Mutations in a minibinder against DNA polymerase III subunit chi

The target was DNA polymerase III subunit chi from Alphaproteobacteria: MVEISFYHLQKTPLEKSLPRLLEKIYAAGKRIVVLIETEERLRDLDAQLWTYSTQSFLPHGSARDGSPENHPIWLTRTLENPNDASVLVVIEGEEITDFNSFEKCLDLFNGYDEESVRHARKRWQHYRQKGYTLTYWFQDEKSGWCKKEVGQQAISN

The starting minibinder was: RADVEQKVEQLAPNFYVAIMIRPPEGEGEEPRVTLVLFRRDPNSDDPEDYVLLERVGNLTLEEAREEIARMKAIAERLAREDEAAQ

Backbone model:
Amino acid sequence: MVEISFYHLQKTPLEKSLPRLLEKIYAAGKRIVVLIETEERLRDLDAQLWTYSTQSFLPHGSARDGSPENHPIWLTRTLENPNDASVLVVIEGEEITDFNSFEKCLDLFNGYDEESVRHARKRWQHYRQKGYTLTYWFQDEKSGWCKKEVGQQAISN
Amino acid sequence: RADVEQKVEQLAPNFYVAIMIRPPEGEGEEPRVTLVLFRRDPNSDDPEDYVLLERVGNLTLEEAREEIARMKAIAERLAREDEAAQ
């Protein structure tokens, strides 16, 4: 059964936090699908991954690049797994009903947006009722990720 | 599964090209190259903020070599303009 981790963005904006998170997953040798709601956010992330570091960048692709099987990080607006990924990253998304072949799902949401937090709480409650293993991550003062135990106030206003 | 290869090269002060090479999909096919020209964002205090200027995809190796030369000429001109505007 897929493991689901919620990432509560509070200190660092998405454009800074997400490339670093993807880099860690990629460095661990895992392939990734990033599910993004809008074309604007997809293009912003694509540009960020190209320009992430002048010493390296995160190899990635999207529909306009084609050949998803060659891309360890695949950016998409529809739930698919064309690059044989084990990790799904969802940005401000809807509830996922079929996790198919994914082993882990990262659910990222904006903690400084009241509506986003409310929707994330609903997704958390839904997954909990379904019996998924849930982990909650929040940012400390230095924007490091810290873990909370299941059953605490994992998602708060 | 043969993943894309990548590198970044500096073309001029504050200007870089990211080079991504997709391996051939089958026997007799050529690799394909995507190039992204980017620069340090002149409107940001963060030295790690960059702006994507141009993306050119689906190039042969020969086409990519020609395109990098074109991008270098542009980068050098823009870098001189940046220096003059200081």
């Amino acid at each position: 059964m897929v493991e689901i981790s919620f990432y509560h963005l509070q200190k660092t904006p998405l454009e800074k936090s997400l490339p670093r998170l993807l880099e860690k997953i990629y460095a661990a040798g895992k392939r990734i699908v990033v599910l993004i709601e809008t074309e604007e956010r997809l293009r912003d992330l694509d540009a960020q991954l190209w320009t992430y570091s002048t010493q390296s960048f995160l190899p990635h692709g999207s529909a306009r690049d084609g050949s998803p099987e060659n891309h360890p990080i695949w950016l998409t607006r529809t739930l698919e797994n064309p690059n044989d990924a084990s990790v799904l990253v969802v940005i401000e998304g809807e509830e996922i009903t079929d996790f198919n072949s994914f082993e882990k799902c990262l659910d990222l949401f904006n903690g400084y947006d009241e509506e986003s937090v409310r929707h994330a709480r609903k997704r958390w409650q839904h997954y909990r009722q379904k019996g998924y293993t849930l982990t909650y991550w929040f940012q400390d003062e230095k924007s490091g990720w810290c873990k909370k135990e299941v059953g605490q106030q994992a998602i708060s206003n | 599964r043969a993943d894309v290869e990548q590198k970044v090269e500096q073309l001029a002060p504050n200007f870089y090209v990211a080079i991504m090479i997709r391996p051939p999909e089958g026997e007799g096919e050529e690799p394909r190259v995507t190039l992204v020209l980017f620069r340090r964002d002149p409107n940001s205090d963060d030295p790690e903020d960059y702006v994507l200027l141009e993306r050119v995809g689906n190039l042969t190796l020969e086409e990519a070599r020609e395109e990098i030369a074109r991008m270098k000429a542009i980068a050098e001109r823009l870098a001189r303009e940046d220096e003059a505007a200081q």

The structures and the effects of all mutations were inferred from computational predictions, not measured.

The first design carried p.Glu25Leu/p.Val36Ile. In the starting binder, Glu25 hydrogen-bonded from a loop to target Ser67, and Val36, on the third strand, lay against target Trp50. Predicted binding with this pair worsened sharply. No reliable pose emerged, so there were no new contacts to inspect. Either the loss of the hydrogen bond or extra bulk beside the tryptophan could have been responsible.

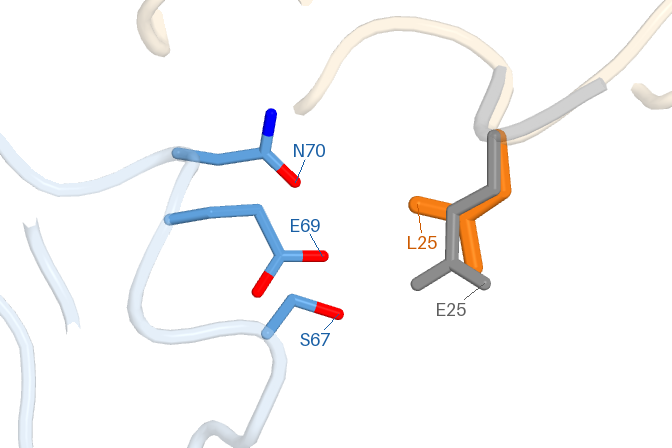
The p.Glu25Leu site near target Ser67, Glu69 and Asn70, with the old side chain in gray, the new one in orange and target residues in blue. Here and below, any dashes link polar atoms that lie close in one sampled model; the text goes by what most predictions agree on, which may be fewer bonds.

Next came p.Arg1Gly/p.Val36Leu, which removed a positive side chain close to target Arg31 and again replaced the valine on target Trp50. The pair appeared to impair modelled binding severely, and the binder could not be placed with confidence. Relieving a charge repulsion seemed unlikely to do such harm, which cast suspicion on the larger leucine, though neither mutation was tested alone.

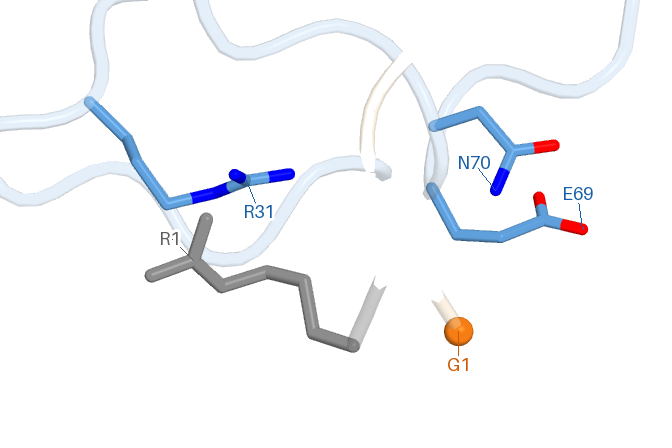
The p.Arg1Gly site with target Arg31, Glu69 and Asn70.

In p.Ala2Lys/p.Val36Pro, the same valine changed along with binder Ala2, a loop residue with a backbone hydrogen bond to target Asn70. Computed affinity turned out far lower, again without a trustworthy pose. Proline lacks the amide hydrogen used in strand pairing and may have distorted the sheet, although the lysine could also have contributed. The starting design remained the incumbent.

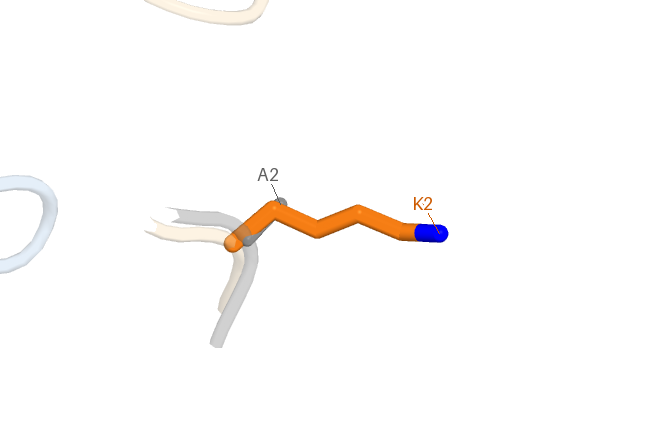
The p.Ala2Lys site, with no target residue near enough to be drawn.

The mutation p.Gln6Lys fell on the first strand, where the glutamine had touched target Phe57 and Pro59 and hydrogen-bonded to the Phe57 backbone. The predicted effect on affinity was beneficial, and this design became the incumbent. Lys6 lay along target Trp50, Phe57, Leu58 and Pro59, hydrogen-bonding to His60 and the Leu58 backbone. Binder Asp3 and Val4 picked up contacts with target Asn70 and His71, respectively, while binder Met20 lost target Phe57. Lysine's long aliphatic stem and polar tip probably suited this mixture of rings and exposed backbone.

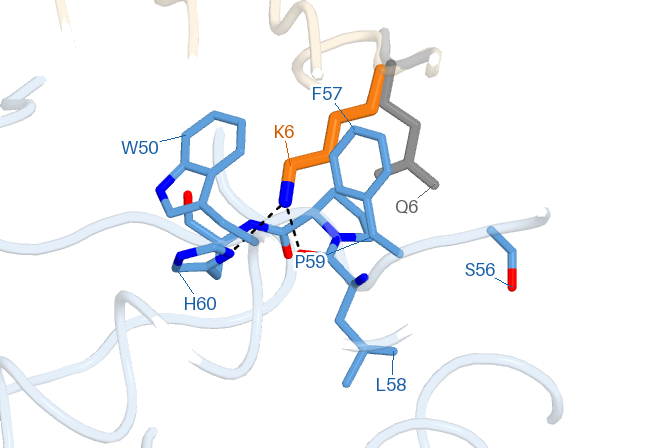
The p.Gln6Lys site among target Trp50, Phe57, Leu58, Pro59 and His60.

On the fourth strand, p.Leu52Gly removed a side chain that had rested on target Ala47. The variant was predicted to be a worse binder than the incumbent. Gly52 only grazed target Thr51. The likely cost was a small patch of hydrophobic packing, perhaps compounded by glycine's poor tendency to form strands.

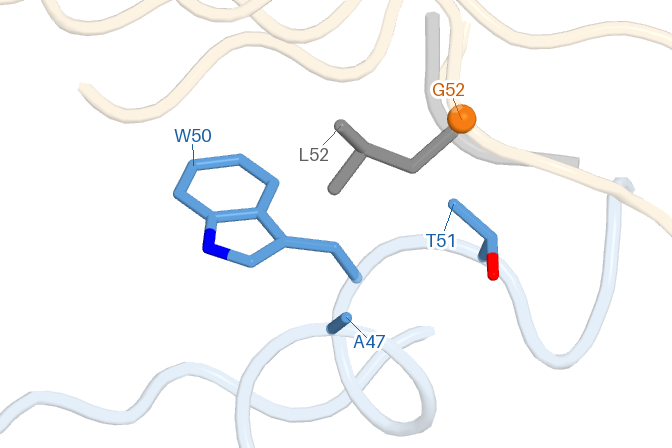
The p.Leu52Gly site with target Ala47, Trp50 and Thr51.

On the second strand, p.Tyr16Ser replaced a ring that had leaned on target Thr54. What this did to modelled binding was reduce it. Ser16 hardly reached the threonine. Among other adjustments, binder Lys6 moved its backbone hydrogen bond from target Leu58 to Phe57, and binder Val4 lost target His71. Since serine kept a hydroxyl, the ring's reach and surface were probably what had mattered.

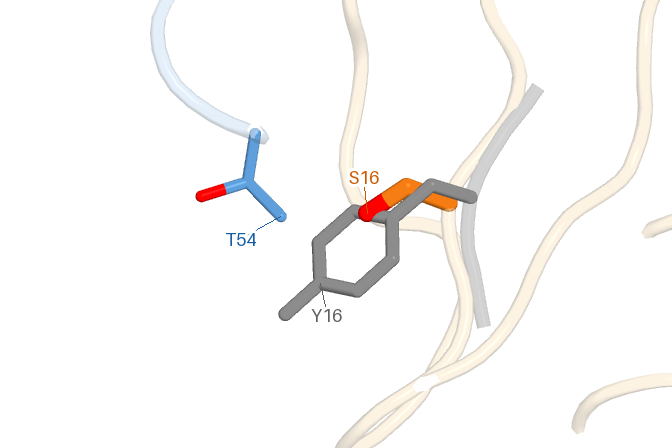
The p.Tyr16Ser site beside target Thr54.

Farther along that strand, p.Met20Gln changed a methionine in contact with target Trp50. Predicted binding with p.Met20Gln improved, and the incumbent now carried both Lys6 and Gln20. The glutamine stayed against the tryptophan and added a hydrogen bond to the backbone of target His60, though binder Pro23 eased away from target Asn70. A side chain of similar length had apparently preserved the packing while supplying a polar partner for the target's main chain.

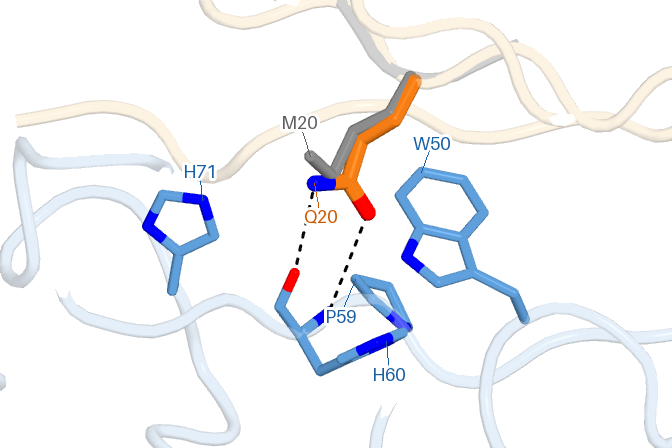
The p.Met20Gln site with target Trp50, Pro59, His60 and His71.

At the binder's amino terminus, p.Arg1Gln neutralized a side chain that by then lay against target Glu69. It appeared to have essentially no effect on computed binding and was not kept. Gln1 touched the same glutamate, and binder Leu52 gained a contact with target Thr51. The arginine's charge seemed dispensable.

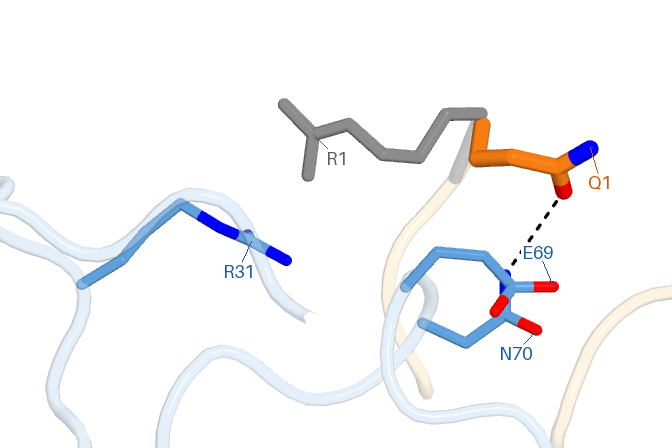
The p.Arg1Gln site with target Arg31, Glu69 and Asn70.

The mutation p.Phe38Thr altered the third strand, where the phenylalanine had covered target Thr51 and Thr54. Predicted affinity turned out lower. Thr38 made only glancing contact with target Trp50 and Thr51. Despite some gains elsewhere, binder Lys6 and Val8 came off target Trp50 and Thr54, respectively, and the salt bridge between binder Asp49 and target Lys16 disappeared. Threonine was probably too short to span the gap to the target.

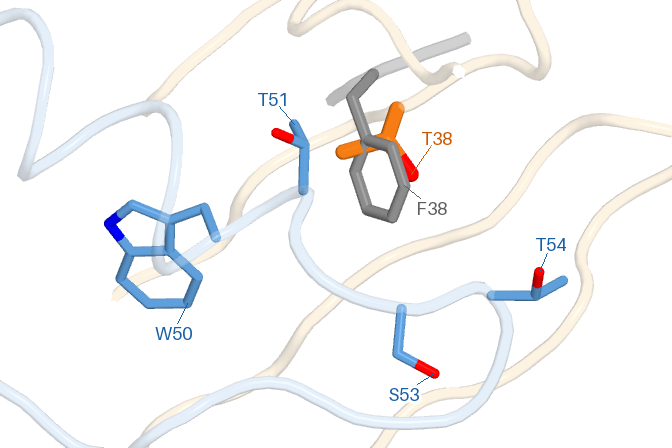
The p.Phe38Thr site with target Trp50, Thr51, Ser53 and Thr54.

The next design carried p.Lys6His. In the incumbent, the lysine hydrogen-bonded to the backbone of target Leu49 and Leu58 and lay against Trp50 and Phe57. The variant was predicted to be about as good a binder as the incumbent, which stayed in place. His6 rested on target Phe57 and Pro59 without those hydrogen bonds, while binder Gln20 and Pro23 gained packing on target Phe57 and Asn70, respectively. Either that packing compensated, or the lysine's bonds were worth little in this setting.

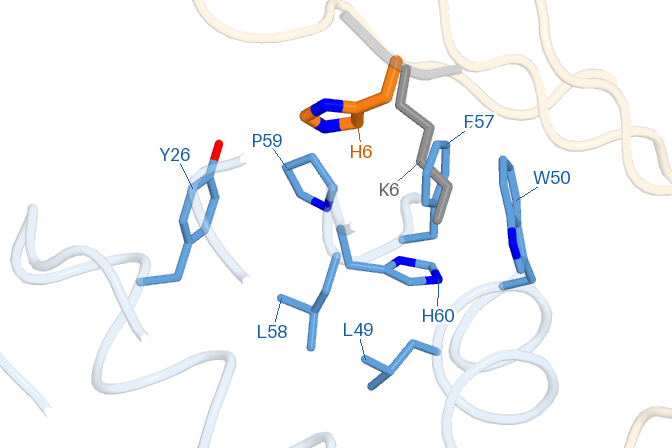
The p.Lys6His site among target Leu49, Trp50, Phe57, Leu58 and Pro59.

With p.Lys6Leu/p.Val36Phe, the binder exchanged that same backbone-binding lysine for a hydrocarbon side chain, and the valine on target Trp50 for an aromatic ring. What the pair did to expected binding was reduce it drastically, leaving no credible pose. Histidine had been tolerated without the lysine's hydrogen bonds, so crowding by Phe36 was a plausible cause. Every replacement of binder Val36 had fared very badly, but always alongside another mutation.

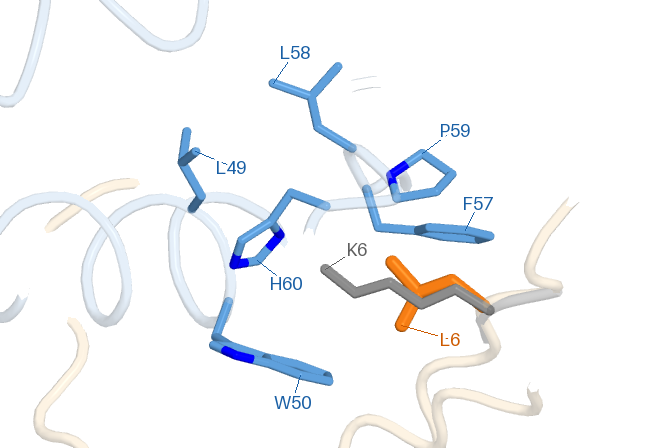
The p.Lys6Leu site, with the variant laid onto the earlier design's pose, near target Trp50, Phe57, Leu58 and Pro59.

The mutation p.Pro23Gln changed a binder loop residue that only brushed target Asn70. Modelled binding with it worsened greatly. Gln23 found no lasting partner, and the binder's amino terminus loosened: Ala2 lost its hydrogen bond to target Asn70, and Asp3 lost both its salt bridge to target Arg31 and its contact with target Pro72. New contacts from binder Lys6 and Gln20 to target Phe57 did not make up for this. The rigid proline may have held its loop in a shape that let the terminus dock.

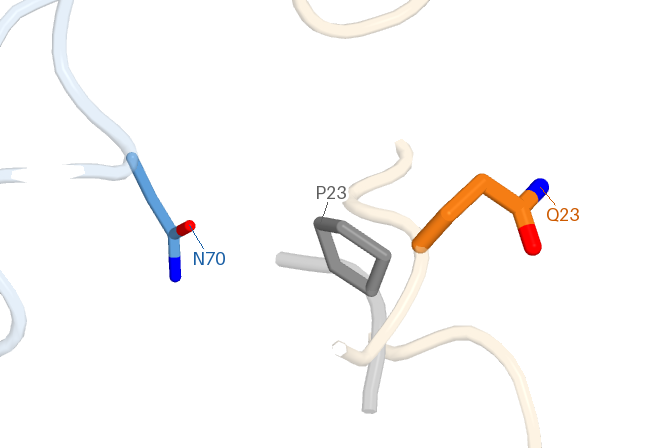
The p.Pro23Gln site beside target Asn70.

Then p.Lys6Gln restored the starting residue, replacing the lysine that touched target Trp50 and Phe57 and bonded to the Leu49 and Leu58 backbone. The reversion appeared to leave predicted binding about the same, and Lys6 was retained. Gln6 lay against target Trp50, Phe57 and Pro59 without hydrogen bonds. Lysine's earlier advantage thus seemed to depend on context, possibly because binder Gln20 now supplied its own bond to that stretch of target backbone.

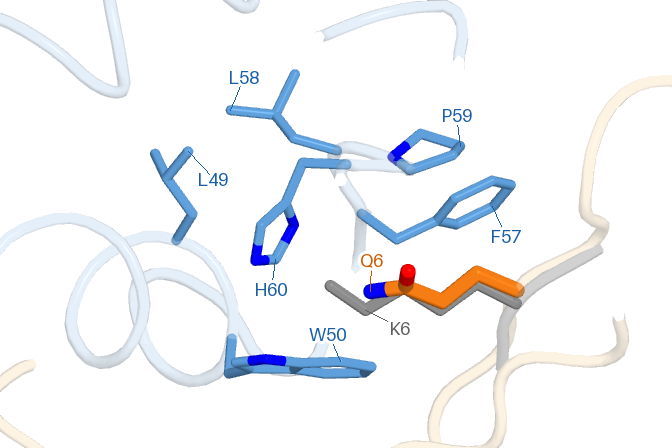
The p.Lys6Gln site among target Leu49, Trp50, Phe57, Leu58 and Pro59.

The design p.Ala18Tyr/p.Arg55Asn altered the second and fourth strands. Binder Ala18 had sat against target Trp50, while binder Arg55 had formed a salt bridge with target Asp65 and lain alongside the like-charged target Arg64. Computed affinity turned out much lower, and no dependable placement was found. A tyrosine may not have fitted where a methyl group met the tryptophan, and asparagine could not supply the salt bridge, but these effects could not be separated.

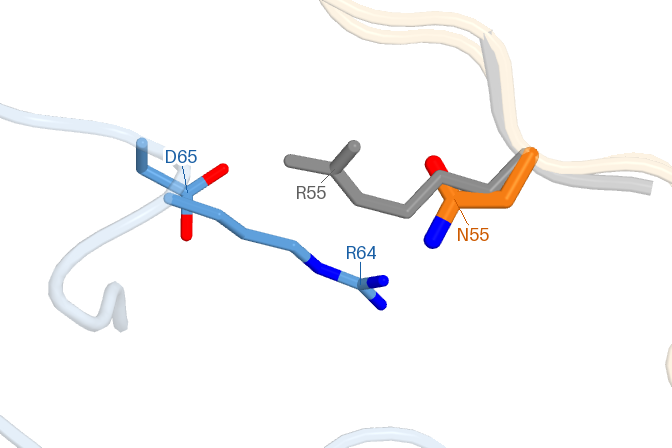
The p.Arg55Asn site, with the variant laid onto the earlier design's pose, near target Arg64 and Asp65.

In p.Arg1Asp/p.Phe38Ser, the residues replaced were the arginine on target Glu69 and the phenylalanine on target Thr51 and Thr54. The expected effect on affinity was strongly detrimental. Asp1 had no stable contact, Ser38 scarcely reached target Thr51, and binder Val8 lost target Thr54. Serine probably shared threonine's lack of reach, and repulsion between the aspartate and target Glu69 may have added to the cost.

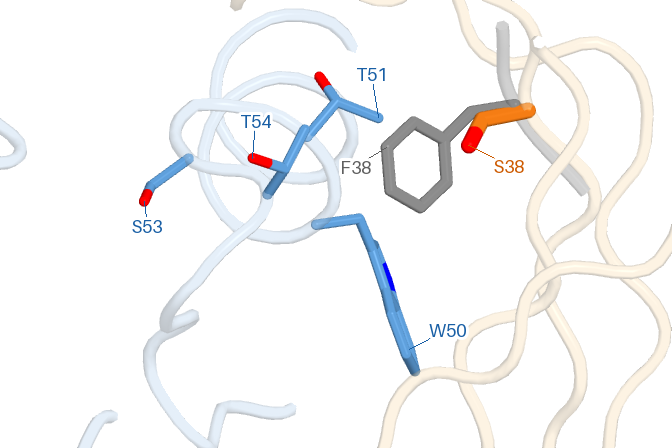
The p.Phe38Ser site with target Trp50, Thr51, Ser53 and Thr54.

In p.Ala12Leu/p.Phe38Lys, the phenylalanine on target Thr51 and Thr54 changed together with binder Ala12, a first-strand residue with no persistent target contact. The variant was predicted to be a far better binder than the incumbent, and replaced it. Leu12 likewise had no lasting contact, whereas Lys38 lay against target Thr51 and hydrogen-bonded to the backbone of target Trp50, Ser53, Thr54 and Ser56. Binder Lys6 left target Trp50 and gained bonds to target Ser56 and the Phe57 backbone, and binder Val8 shifted from target Thr54 to Gln55. Lys38 apparently had the reach that threonine and serine lacked, plus an ammonium group suited to the carbonyls exposed where the target helix gave way to a loop. That made it the likelier source of the gain, although an effect of Leu12 on the binder's fold could not be excluded.

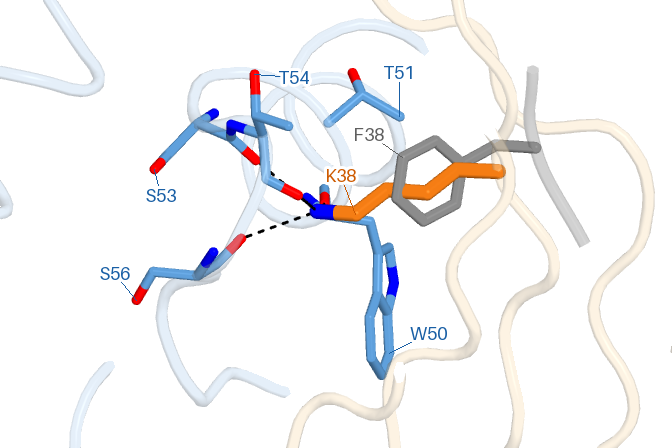
The p.Phe38Lys site with target Trp50, Thr51, Ser53, Thr54 and Ser56.

The best design overall carried p.Gln6Lys/p.Ala12Leu/p.Met20Gln/p.Phe38Lys. It had a confidently modelled interface and was predicted to bind far better than the start. Its sequence was: RADVEKKVEQLLPNFYVAIQIRPPEGEGEEPRVTLVLKRRDPNSDDPEDYVLLERVGNLTLEEAREEIARMKAIAERLAREDEAAQ

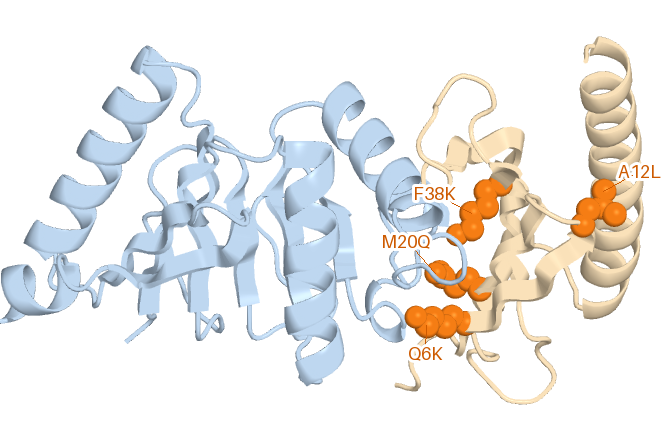
The whole final complex, with the target in pale blue, the binder in pale orange and the side chains that differ from the start as orange spheres.

Taken together, the predictions favored a binder sheet that covered target Trp50 and Phe57 and sent long, polar-tipped side chains to the nearby target backbone. Glutamine at binder position 20 was the cleanest example, and lysine at 38, introduced with Leu12, accompanied the largest gain. Once Gln20 was present, position 6 accepted lysine, glutamine or histidine about equally. Around this center, the predictions preferred substantial side chains, with binder Tyr16 on target Thr54 and binder Leu52 on target Ala47. They also favored binder Pro23, which seemed to help residues 2 to 4 settle near target Asn70. Salt bridges from binder Asp3, Asp49 and Arg55 to target Arg31, Lys16 and Asp65, respectively, remained in the best design, though none was tested in isolation.

The predictions disfavored short side chains at binder positions 16, 38 and 52, and loss of the proline at 23. On the less certain evidence of paired mutations, they also argued against an acidic residue at position 1, and for keeping the compact Ala18 and Val36 against target Trp50, where there appeared to be little room for anything larger.